A tyrosine sits on a helix of thiamin biosynthesis protein S from Nemaliophycidae, near a strand that carries a phenylalanine and a histidine. This patch is the target for a nanobody, whose variants are compared here. All structures and changes in binding come from computation, not measurement.

The target sequence is: MQKQDFNIRINGEPFHCAQPITVYDLLVYLDIDIKANIVEYNHDILDVNKLRTTFVQEHDRIEIITLVGGG

The starting binder is: QVQLVESGGGLVQPGGSLRLSCAASGRGINEYSMNWVRQPPGKGLEWVSGITGNGILWTYADSVEGRFTIIRDNDKKMVYLQMTSLKTEDTAVYYCAKGGKRLSGYNLDYEGQGTQVTVSS

In silico complex, binder last:
Amino acid sequence: MQKQDFNIRINGEPFHCAQPITVYDLLVYLDIDIKANIVEYNHDILDVNKLRTTFVQEHDRIEIITLVGGG
Amino acid sequence: QVQLVESGGGLVQPGGSLRLSCAASGRGINEYSMNWVRQPPGKGLEWVSGITGNGILWTYADSVEGRFTIIRDNDKKMVYLQMTSLKTEDTAVYYCAKGGKRLSGYNLDYEGQGTQVTVSS
């Protein structure tokens, strides 16, 4: 049972989150292309393999970094 | 086509409360972020709050954080803005706006007629 919402930061902006969700779910809800972006989760690069098993928690800092290749 | 109808505005005293409603319809409306924007007298549009389609993530402008609550009910296809501790600076026409799937406050689609909120003693 959910107790209450909590706050996280995404690219420096505060967001309210209704329930614990995976970082993968977060990216889907924000319509962020996983193949085009790197996730920095609390100052560490989060491997693609861990997106579906890492749950966001109160006060987490998530930075979404767009990969800009040589063009 | 998405249709948005705002209601619930009115005249309230400073410190008062008011709940705005947005009836949303259209194909796939539950997939899109929904937002509240407002236009104070003589000023441009100011984004107030936004919530994802599934209601799991939401955020507010600094000026209303802690006083306003955005609520989404996808079963009823309604979005609400519960306003408390209202200030004269909150006086504006409030609009409900469809965004993309991303919460950004930019690139918002359309505006209904809006609902007038007047905070005055």

Numbering runs sequentially along each chain, without an antibody scheme. The binder's CDR2 region lies along the target's strand, with backbone hydrogen bonds from binder I56 to target A18 and from binder W58 to target H16. Between them, L57 reaches toward the helix bearing the tyrosine, Y29. Each trial modifies the best variant so far, called the working design.

In trial 1, the binder is altered by R102T, in CDR3, and its predicted grip tightens. Arginine only grazes target D31, whereas threonine rests against both Y29 and D31. A compact side chain apparently suits the end of the helix better than a long, flexible one, even one opposite in charge to D31. R102T is carried forward.

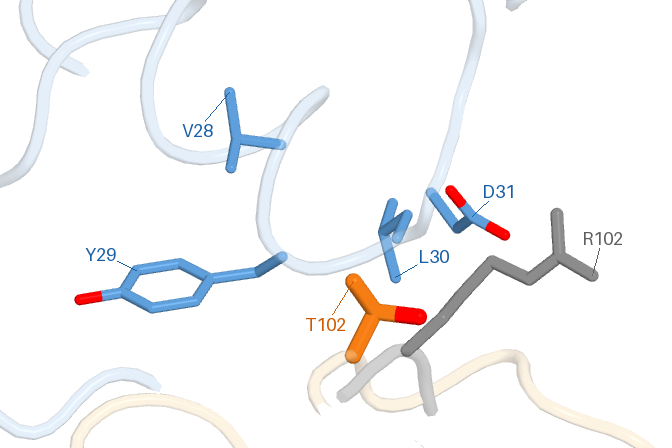
R102T is shown near target V28, Y29, L30 and D31, with the old binder laid onto the new pose, the old side chain gray, the new one orange and target residues blue. Each close-up shows one of several predicted models, with close polar atoms joined by dashes; some don't hold up in repeat predictions, and the text doesn't count them.

Against the working design, the W58M variant of trial 2 loses heavily on predicted affinity. Tryptophan covers target D5, H16, C17 and A18, while the methionine variant cannot be placed reliably. A thin, flexible chain is probably a poor substitute for the broad indole ring.

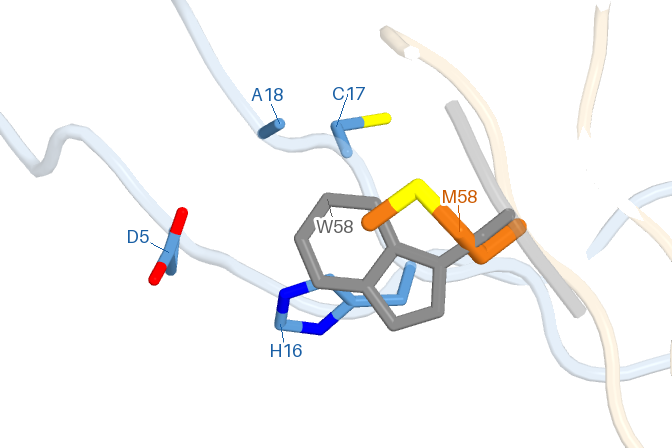
W58M is shown with target D5, H16, C17 and A18.

When you put L57Y into the binder in trial 3, computed affinity falls sharply. Leucine nestles among target F15, L26, Y29 and L30, where strand meets helix. Tyrosine yields no dependable model of the complex, perhaps because its larger, polar-tipped ring fits this hydrophobic cluster poorly.

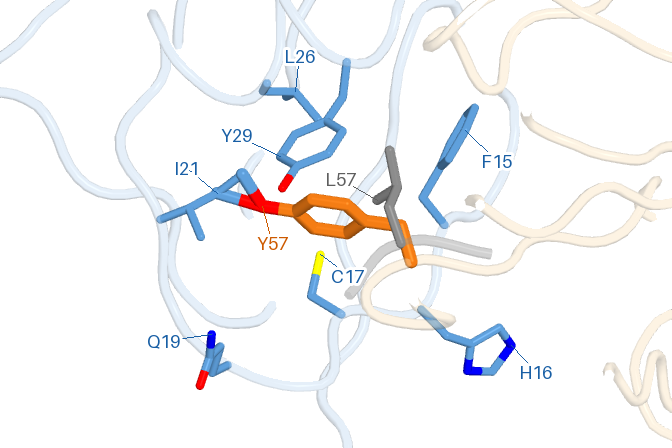
L57Y is shown among target residues including F15, L26 and Y29.

Trial 4 alters the binder by W58L, greatly loosening its modelled grip. No convincing bound arrangement emerges. Leucine is hydrophobic but presumably too small to span target D5 and H16 through A18 as tryptophan does.

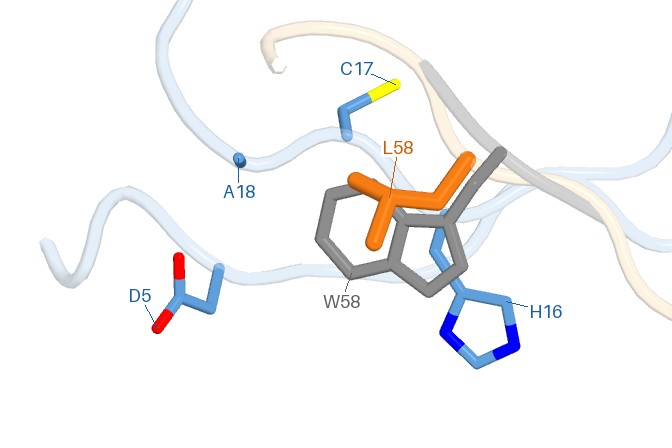
W58L is shown with target D5, H16, C17 and A18.

The I56T variant of trial 5 loses to the working design on predicted affinity. The backbone bond to target A18 survives, but the side chain's packing shifts from target Q19 to Y29. Threonine keeps isoleucine's branching, so the cost may lie in its reduced nonpolar surface.

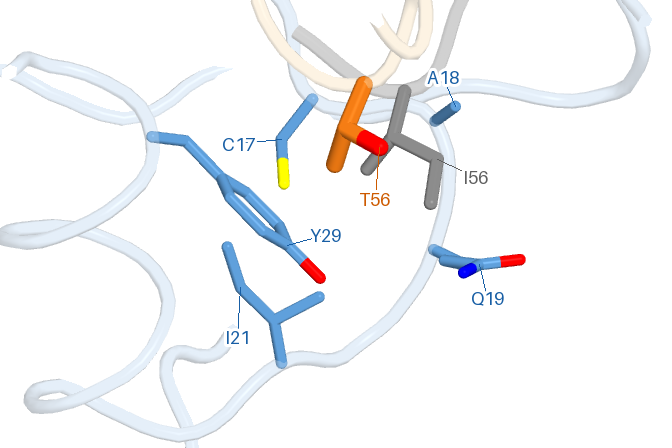
I56T is shown near target A18, Q19, I21 and Y29.

With N54D in the binder's CDR2 in trial 6, expected affinity rises. Asparagine and aspartate both lie against target Y29 and hydrogen-bond to it, so the contacts alone do not explain the gain. A carboxylate may simply be the stronger acceptor for the tyrosine hydroxyl. The working design now carries R102T+N54D.

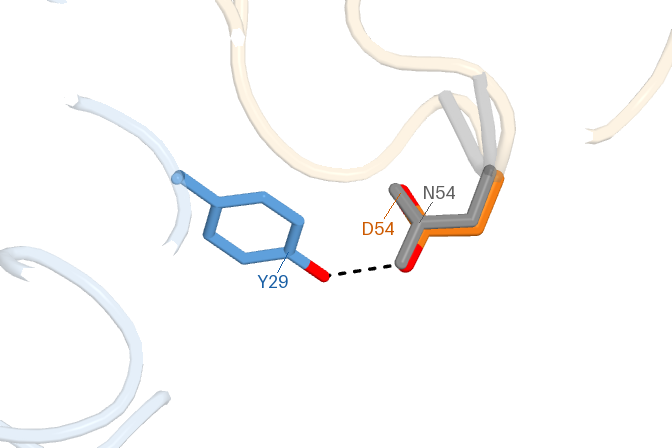
N54D is shown beside target Y29.

In trial 7, the binder is altered by T59F, and its predicted grip loosens greatly. Threonine hydrogen-bonds to the backbone of target P14 and leans on F15; the phenylalanine variant has no trustworthy placement. Removing the hydroxyl with nothing to compensate probably unfastens this end of the interface.

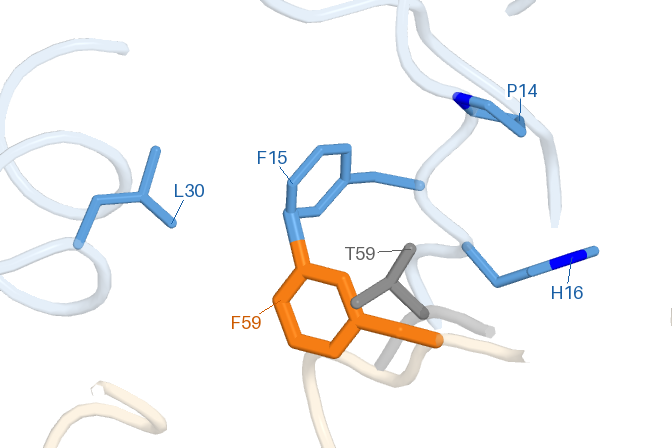
T59F is shown with target P14, F15, H16 and L30.

Against the working design, W58M+T102G in trial 8 loses badly on computed affinity. Methionine keeps the backbone bond to target H16 and touches H16 and A18, but gives up D5 and C17. Glycine loses target D31 and scarcely reaches Y29. Both substitutions thin the packing, and this trial cannot apportion the loss.

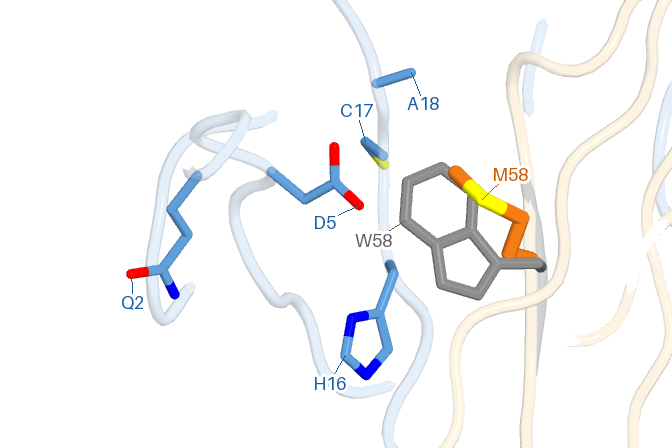
The W58M substitution is shown with target Q2, D5, H16, C17 and A18.

When you put G55F into the binder in trial 9, predicted affinity falls steeply. Either residue merely brushes target A18, and binder I56 even gains contact with target I21, so the contacts leave the loss unexplained. The CDR2 turn may need a backbone shape that glycine adopts most easily.

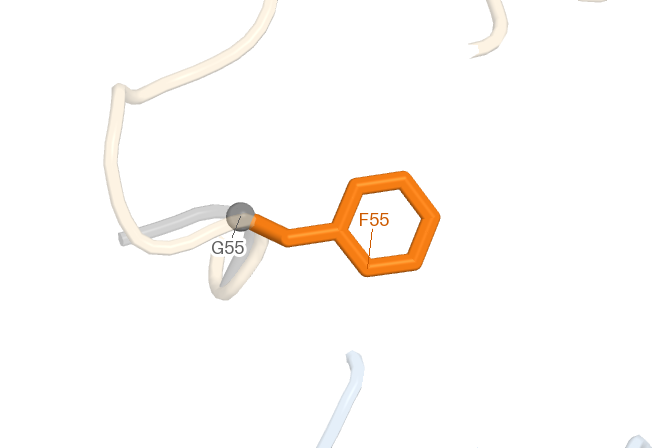
G55F is shown with no target residue close enough to draw.

Trial 10 applies W58L again, now alongside binder D54, and the modelled grip is much looser. Once more, no reliable complex replaces the one in which tryptophan covers target H16 and its neighbours. The aspartate evidently cannot compensate.

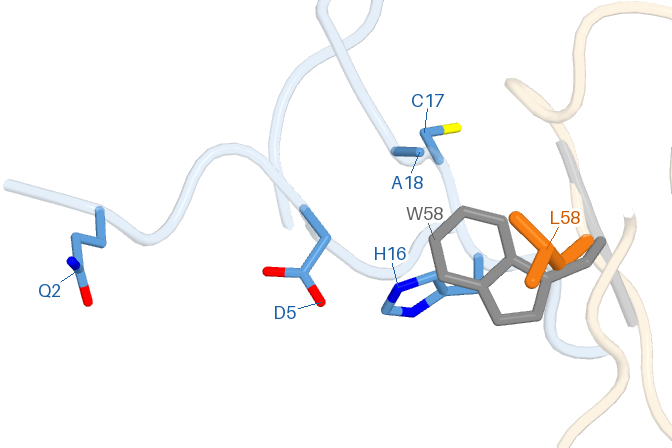
W58L is shown with target Q2, D5, H16, C17 and A18.

The I56Y variant of trial 11 loses on predicted affinity. In the current working design, isoleucine touches both target Q19 and Y29. Tyrosine retains Q19 and the backbone bond to A18 but lets go of Y29, suggesting that a flat ring fills this space less well than a branched aliphatic group.

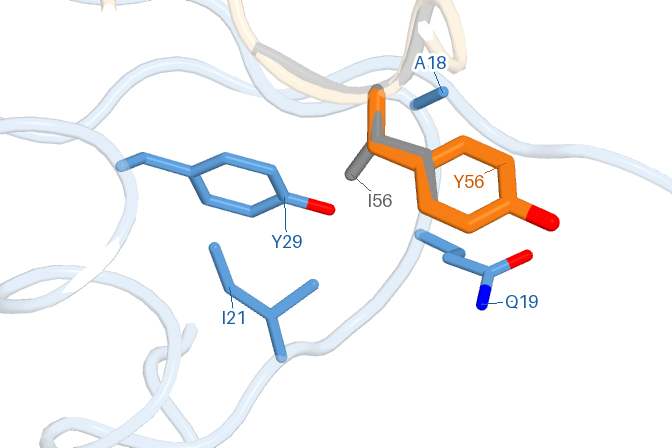
I56Y is shown with target A18, Q19, I21 and Y29.

With D54F+I56T in trial 12, computed affinity falls far. Phenylalanine makes no lasting target contact, forfeiting aspartate's hydrogen bond and packing with target Y29. Threonine keeps the backbone bond to target A18 and both touches and hydrogen-bonds to Y29, but loses Q19. The drop exceeds that of I56T alone, hinting at a cost from D54F, although the two trials start from different designs.

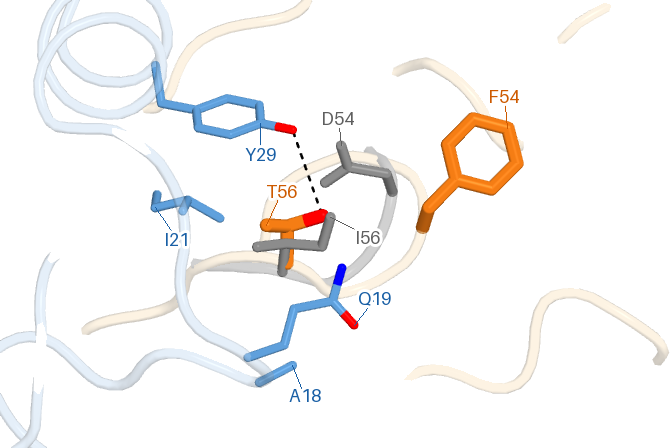
D54F+I56T is shown with target A18, Q19, I21 and Y29.

In trial 13, the binder is altered by I56V, and its predicted grip stays about the same. Valine preserves the backbone bond to target A18 and the packing against Q19 and Y29. Since valine and threonine are nearly the same shape, nonpolar character seems to be what separates them here. The working design keeps isoleucine.

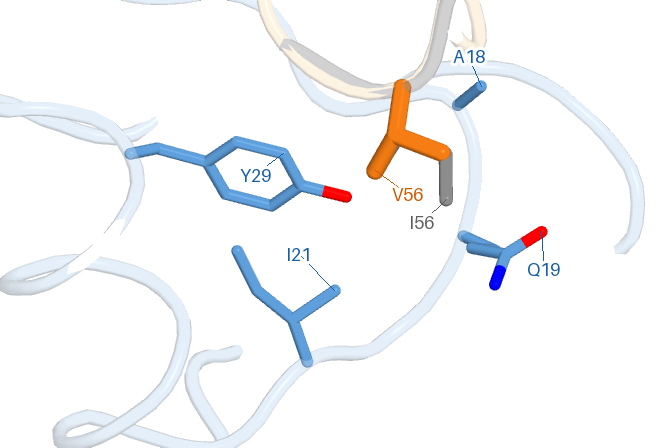
I56V is shown with target A18, Q19, I21 and Y29.

Against the working design, the T52Q variant of trial 14 loses heavily on expected affinity. Both side chains lie against target Y29, so the contacts offer no explanation. The longer glutamine may be hard to accommodate at the start of CDR2.

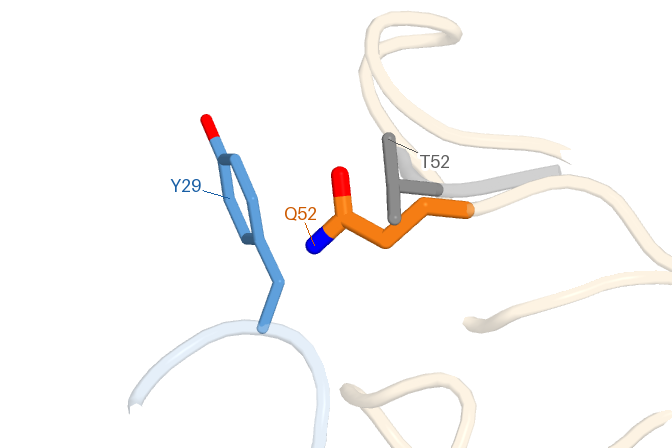
T52Q is shown beside target Y29.

When you put T59S into the binder in trial 15, predicted affinity falls. Serine still touches target F15, but the hydrogen bond to the P14 backbone disappears even though a hydroxyl remains. Threonine's methyl group plausibly helps hold that hydroxyl in position.

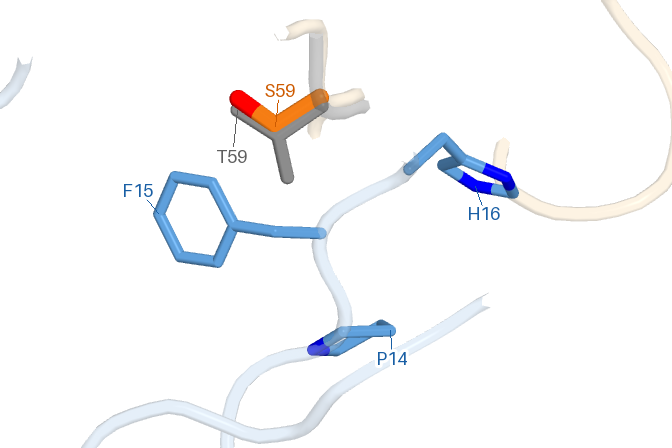
T59S is shown with target P14, F15 and H16.

Trial 16 alters the working design by W58M alone, greatly loosening its computed grip. As in trial 8, methionine holds target H16 and A18 but misses D5 and C17, so a large loss does not require T102G. Binder T59 also loses its bond to target P14, suggesting that the indole steadies its neighbour.

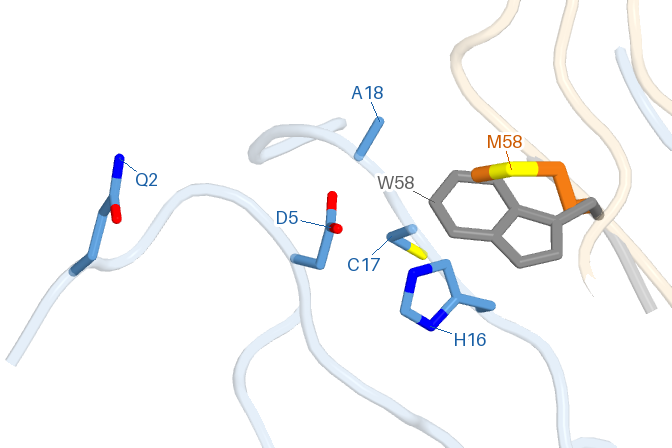
W58M is shown with target Q2, D5, H16, C17 and A18.

The L57G variant of trial 17 loses by a wide margin on predicted affinity. Glycine has no side chain to offer target F15, L26, Y29 and L30, and no credible bound structure results. Together with L57Y, this points to a space suited to a medium-sized hydrophobic group.

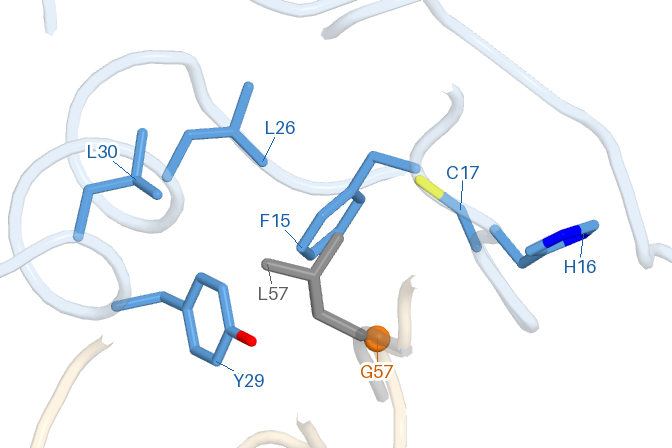
L57G is shown among target residues including F15, L26, Y29 and L30.

When you put T59F+G105R into the binder in trial 18, predicted affinity rises. Phenylalanine gives up the bond to target P14 and lies against E13 and F15. In CDR3, where glycine made no steady contact, arginine forms a salt bridge with target E13. Binder L103 also gains contact with target F15, and binder D62 no longer sits close to the like-charged E13. Because T59F alone fares so poorly on the same working design, G105R appears to rescue it. G105R is not tried alone, so whether phenylalanine helps or is merely tolerated remains open. Both substitutions are kept.

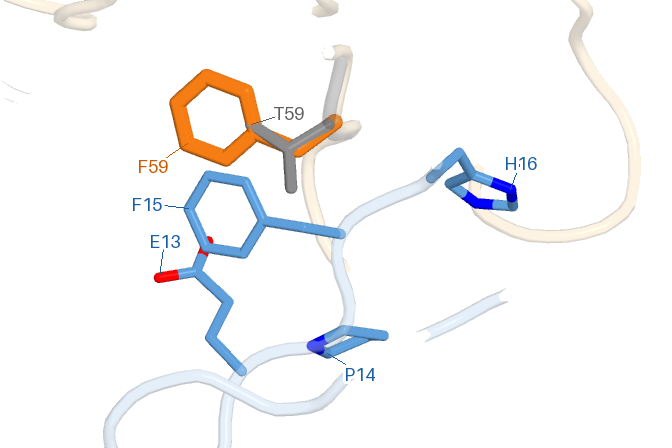
The T59F substitution is shown with target E13, P14, F15 and H16.

The best design overall is N54D+T59F+R102T+G105R. Its interface is modelled with confidence, and its predicted binding is far better than that of the starting binder.

Its sequence is: QVQLVESGGGLVQPGGSLRLSCAASGRGINEYSMNWVRQPPGKGLEWVSGITGDGILWFYADSVEGRFTIIRDNDKKMVYLQMTSLKTEDTAVYYCAKGGKTLSRYNLDYEGQGTQVTVSS

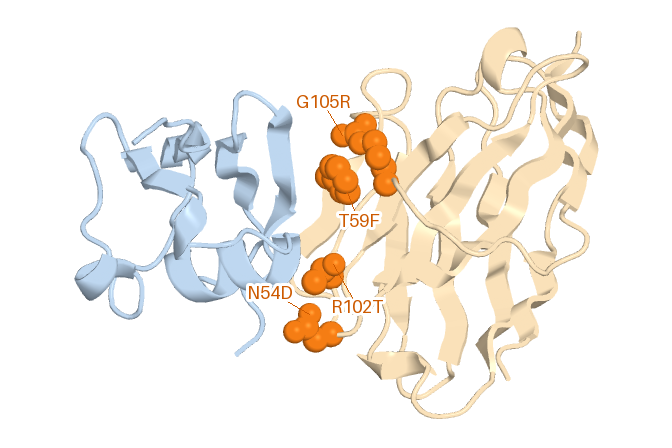
The whole final complex is shown with the target pale blue, the binder pale orange and the side chains that differ from the start as orange spheres.

For this target, the predictions favor a binder that pairs its backbone with target H16 and A18 and supports that pairing with closely fitted side chains. These are a broad tryptophan at binder position 58, a leucine at 57 between the target's strand and helix, and a branched, nonpolar isoleucine or valine at 56. Around target Y29, they favor compact residues: threonine at binder positions 52 and 102, and a hydrogen-bonding aspartate at 54. Near target E13 and P14, they favor a polar anchor, either threonine at binder position 59 or, better, a salt-bridging arginine at 105 together with phenylalanine at 59.

The same predictions argue against smaller side chains at binder position 58, tyrosine or glycine at 57, polar or aromatic residues at 56, added bulk at 52 or 55, and giving up the hydrogen bond at 59 without another anchor to take its place.